# Fitting a minibinder to a LuxR family regulator

The most distinctive residue at this site is a glycine partway along a helix. Having no side chain, it leaves the backbone exposed among hydrophobic neighbours. It belongs to the target, an Actinomycetes LuxR family two-component transcriptional regulator.

Target sequence: MSLRVVLADDQALVRAGFRVILGAEPDVEVVGEAGDGLEAVRMVGELRPDVVLMDVQMPGIDGLEATRRILAENGSPPNSTPENGTPENGAGGVPRIVILTTFDREDYLFEALQAGASGFLLKNAAPEDLVESVRVVARGDALLSPEVTRRVIARFAEPAAAPVPQHRPDELTEREYEVLVMLGRGASNGEIARRLVVSEATVKTHVSRVLAKLGLRDRTHAVVFAYENGIVAPGMA

Starting 82-residue binder: MSFDEDEEIEIVMILLMRLIKKYPTHPNMNIEEFEDFLEMMAKNEELKKYLKEQLEYLEKNADDPRYKDLVERLKKILEKHQ

All structures and outcomes are computed, not measured, with binding changes reflecting how a prediction model rates each interface. Each candidate is made from, and compared with, the best design so far, called the template.

## 1. I11H + L15D

On the binder's first helix, Ile11 touches target Val14, Lys123 and Asn124, while Leu15 covers that glycine, Gly17, along with Phe18 and Pro127. Predicted affinity decreases sharply, and the template stays. No reliable pose emerges, but burying aspartate's charge against a nonpolar surface is a likely cost.

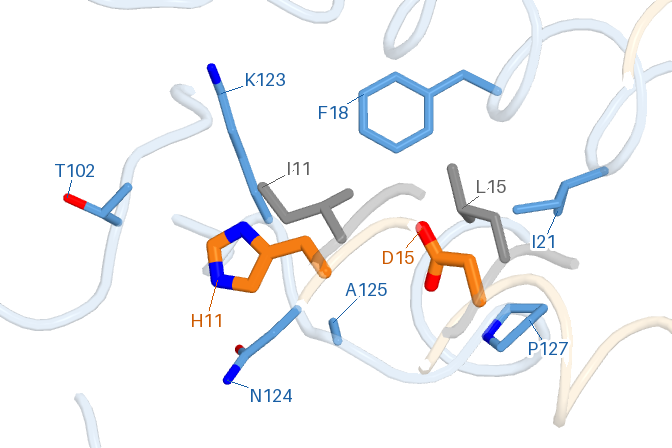
I11H + L15D near target Phe18, Lys123 and Pro127, with old side chains gray, new ones orange and target residues blue. Here and below, any dashes link polar atoms that lie close in one sampled model; the discussion ignores those that don't recur across predictions.

## 2. R18N + L19I

Binder Arg18 rests on target Pro127 and forms a salt bridge with Glu128; Leu19 meets target Val20 and Ile21. The pair is favored by the calculation and enters the template. Asn18 keeps Pro127 but loses the salt bridge, and Ile19 keeps both partners. The contacts do not explain the gain, though isoleucine's shape may fit better.

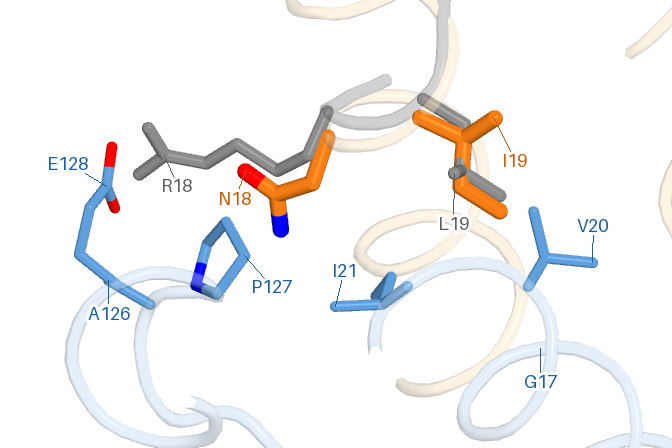
R18N + L19I beside target Val20, Ile21, Pro127 and Glu128.

## 3. L15Y + I19W

Binder Leu15 now lies against target Val14, Gly17 and Phe18, and Ile19 against Val20 and Ile21. This candidate underperforms badly in silico. It cannot be placed confidently, perhaps because two large rings hold the helices apart.

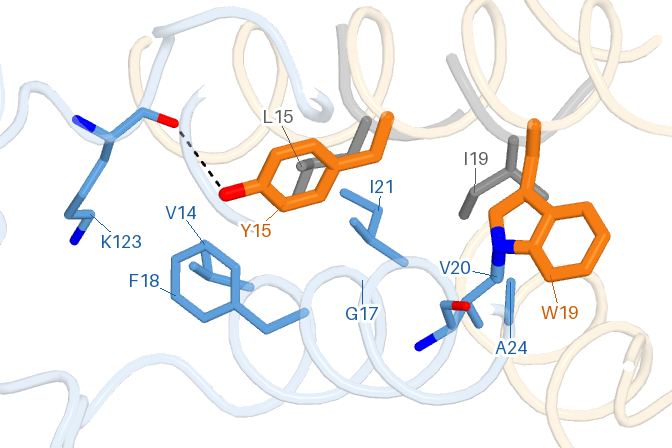
L15Y + I19W with target Gly17, Phe18, Val20 and Ile21.

## 4. V12M + F34W

Binder Val12 contacts target Leu13 and Val14, and Phe34, on the second helix, contacts target Val20. These changes are predicted to destabilize the complex greatly. The pose is uncertain; both replacements are larger, so crowding is plausible.

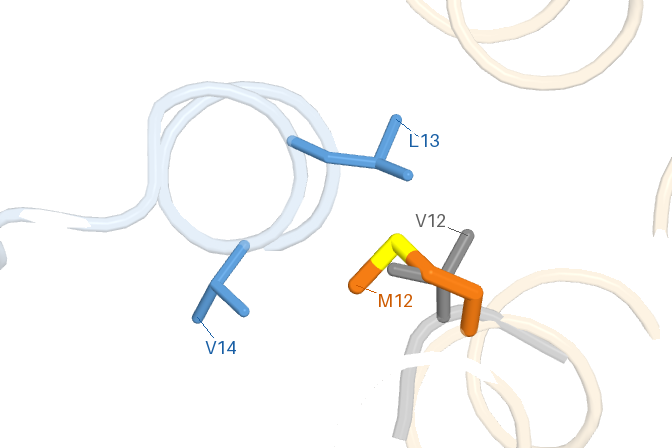
V12M next to target Leu13 and Val14.

## 5. E8D + V12I

Binder Glu8 leans on target Gln11, and Val12 on Leu13 and Val14. Predicted affinity is about unchanged, so the template stays. The shorter Asp8 only grazes Gln11, while Ile12 keeps valine's partners. Elsewhere, binder Phe3 reaches target Gln11, Ile14 reaches Asn124 and Glu7 hydrogen-bonds to Thr102, but Ile11 loses Val14. These shifts may cancel out.

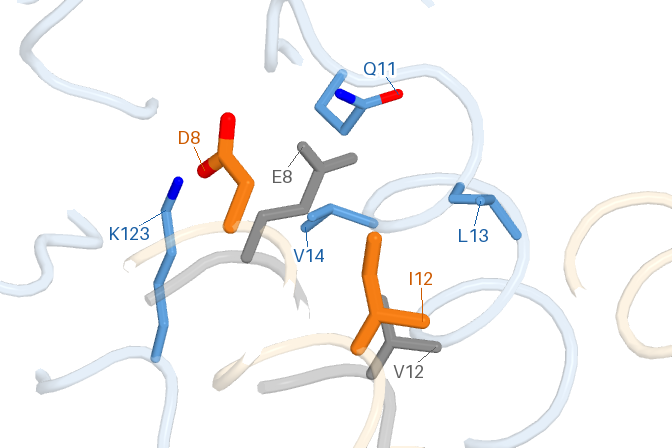
E8D + V12I near target Gln11, Leu13 and Val14.

## 6. L15W + N28I

Binder Leu15 covers target Val14, Gly17 and Phe18, while loop residue Asn28 skims target Gly23, Ala24 and Pro26. The calculation strongly disfavors the pair.

Trp15 adds target Ile21 and a hydrogen bond to the Lys123 backbone, and Ile28 settles on target Val20 and Ala24. Target Val14 trades binder Ile11 for Glu8. The added contacts do not account for the loss, although accommodating tryptophan may strain the surrounding packing.

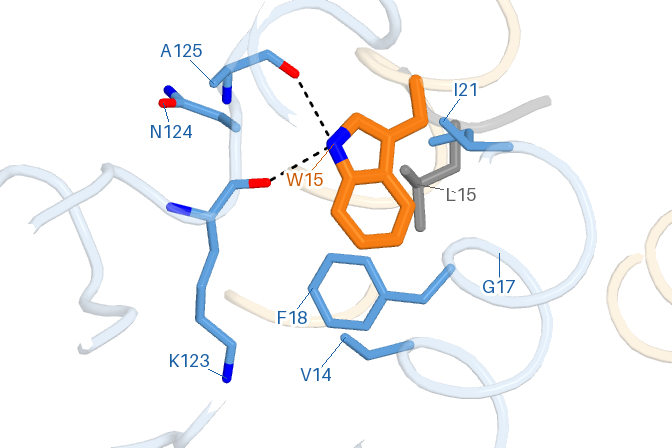
L15W among target Val14, Gly17, Phe18, Ile21 and Lys123.

## 7. E7K + L47G

Binder Glu7 touches target Thr102 near the like-charged Asp104, and Leu47, on the third helix, brushes target Leu13. A large decrease in predicted affinity follows. Lys7 hardly reaches Thr102, and Gly47 has no lasting target contact. Any relief of charge repulsion may be outweighed by lost packing, or by glycine weakening the binder's helix.

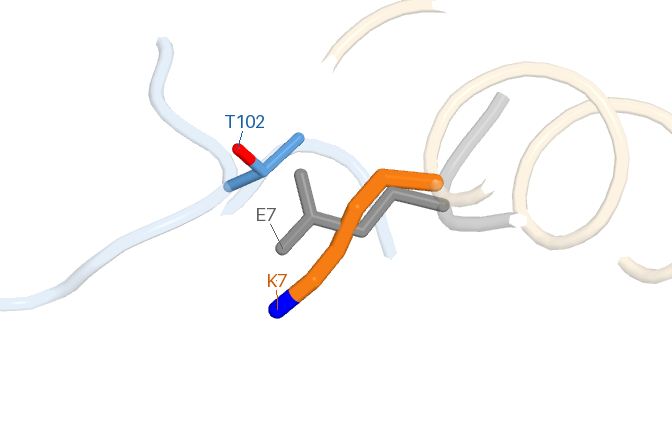
E7K beside target Thr102.

## 8. I14N + F37H

Binder Ile14 lightly touches target Asn124, while Phe37 spans target Leu13, Ala16 and Gly17. In silico, this candidate falls far below the template. Asn14 remains marginal; His37 keeps Ala16 and Gly17 and hydrogen-bonds to the Gly17 backbone, but loses Leu13. That bond probably cannot repay the lost hydrophobic cover.

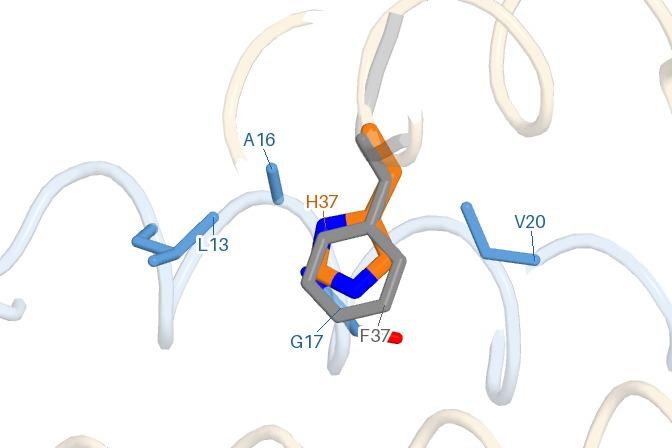
F37H over target Leu13, Ala16 and Gly17.

## 9. E33V + M41W

Binder Glu33 lies against target Arg19 in a salt bridge, and Met41 touches target Leu13. The combination is heavily disfavored by the calculation, with no dependable pose. Valine cannot pair with arginine's charge, and tryptophan may crowd Leu13; either could be responsible.

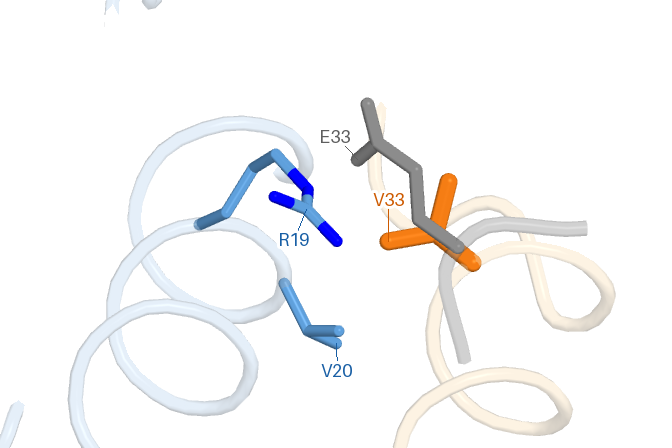
E33V near target Arg19 and Val20, with the variant laid onto the template's pose.

## 10. I11W + V12M

Binder Ile11 meets target Val14 and Lys123, and Val12 meets Leu13 and Val14. Predicted affinity drops steeply. Trp11 contacts Thr102, Lys123 and Asn124 but not Val14, while Met12 retains valine's partners. Extra bulk may spoil the fit. Both candidates carrying Met12 fare poorly, but neither isolates it.

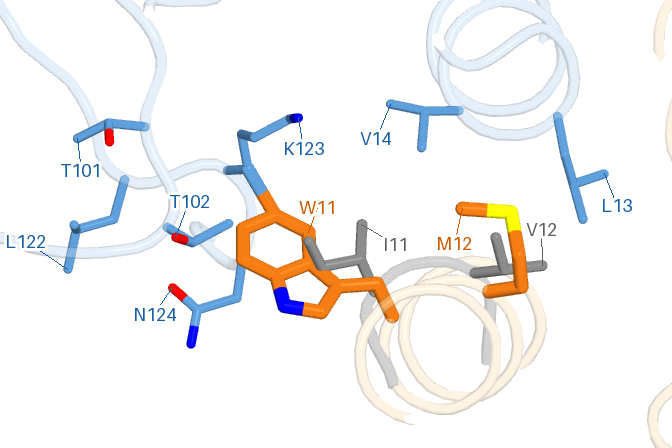
I11W + V12M with target Leu13, Val14, Thr102, Lys123 and Asn124.

## 11. E8D + F37V

Binder Glu8 contacts target Gln11, and Phe37 covers Leu13, Ala16 and Gly17. The changes are predicted to destabilize the complex severely, and no trustworthy pose results. Since Asp8 is tolerated in candidate 5, suspicion falls on Val37, probably too short to replace the ring over the glycine.

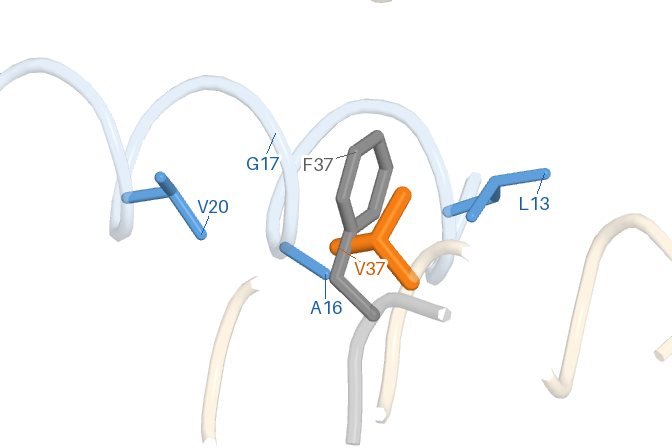
F37V facing target Leu13, Ala16 and Gly17.

## 12. V12I + M40V

Binder Val12 sits on target Leu13 and Val14, and Met40 stretches across Ala12, Leu13 and Ala16. This candidate greatly underperforms in silico, and its placement is unresolved. Ile12 is tolerated in candidate 5, making Val40 the likelier cause: it lacks methionine's reach and suits a helix less well.

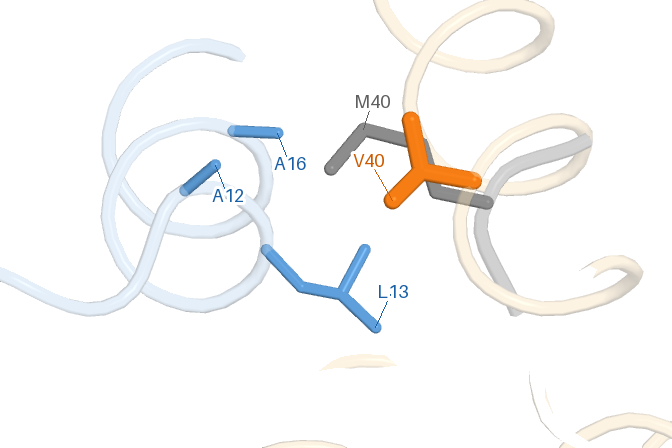
M40V near target Ala12, Leu13 and Ala16.

## 13. L15I + K22Y

Binder Leu15 contacts target Val14, Gly17 and Phe18, while Lys22 only skirts Glu25, Pro127 and Glu128. Predicted affinity increases, and this candidate becomes the template.

Ile15 keeps leucine's partners. Tyr22 lies against target Ala24, Pro127 and Glu128 and hydrogen-bonds to Glu25, and binder Ile14 closes on target Asn124. A ring with a polar tip plausibly suits this partly acidic edge, though neither change is tested alone.

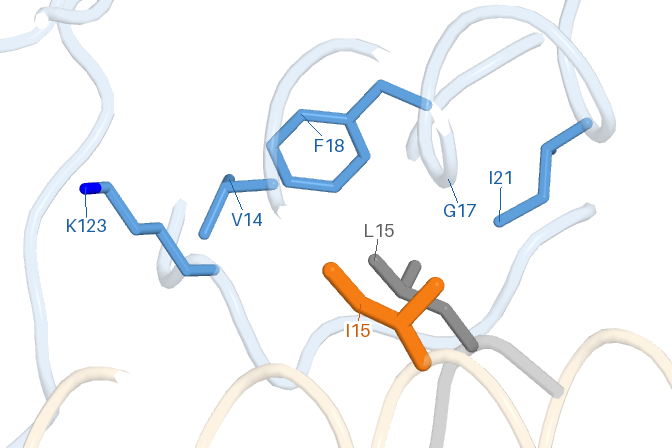
L15I against target Val14, Gly17 and Phe18.

## 14. T25K + H26K

Binder Thr25 has no persistent target contact, while His26 touches target Ala24 and hydrogen-bonds to Glu25. The calculation shows no clear preference, so the template stays. Lys25 forms a salt bridge with target Glu128, and Lys26 with Glu25 while keeping Ala24, but binder Tyr22 loses Ala24. Such peripheral charge pairs may gain little over contact with water.

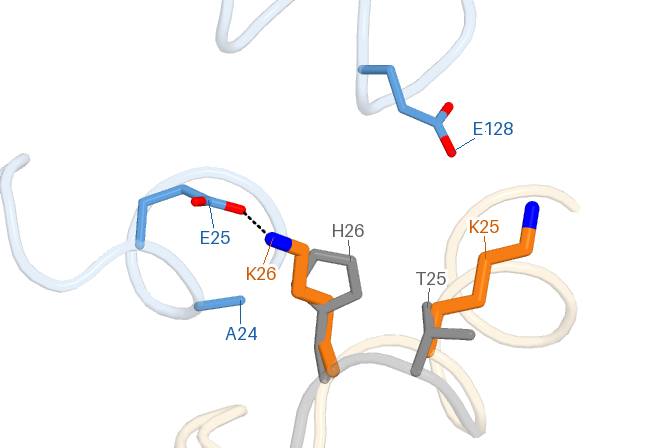
T25K + H26K near target Ala24, Glu25 and Glu128.

## 15. E8N + L47Y

Binder Glu8 rests on target Gln11, and Leu47 just reaches Leu13. Predicted affinity holds about level, and neither change is kept. Asn8 preserves the Gln11 contact, and Tyr47 meets Leu13 more fully, perhaps adding little because other binder residues already surround it.

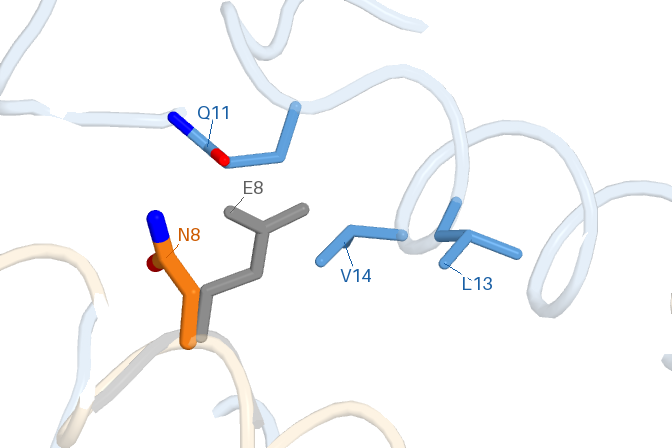
E8N beside target Gln11, Leu13 and Val14.

## What the predictions favor

The best design is candidate 13, carrying L15I + R18N + L19I + K22Y. It far outperforms the start in silico, and its interface is confidently predicted.

Final sequence: MSFDEDEEIEIVMIILMNIIKYYPTHPNMNIEEFEDFLEMMAKNEELKKYLKEQLEYLEKNADDPRYKDLVERLKKILEKHQ

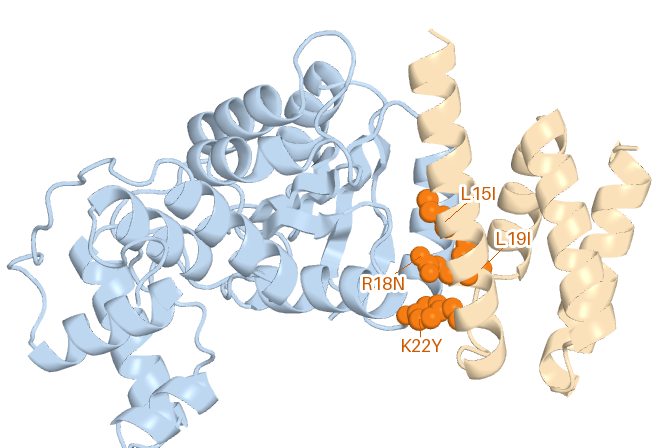
The final complex, with the target pale blue, the binder pale orange and side chains differing from the start as orange spheres.

The predictions favor compact aliphatic residues at binder positions 11, 12, 15 and 19, along the target's surface from Leu13 to Ile21 and beside Lys123. On the second helix, they favor keeping Phe37 over target Gly17, Phe34 on Val20, flexible Met40 and Met41 around Leu13, and acidic Glu33 opposite Arg19. At the edge, the favored design has a small polar residue at binder position 18 and tyrosine at 22, reaching target Pro127 and Glu25.

Although changes are only tested in pairs, the calculations argue against large aromatics at binder positions 11, 15 and 19, charge at 15, and smaller side chains at 37 and 40. Extra salt bridges at the rim bring no clear predicted benefit.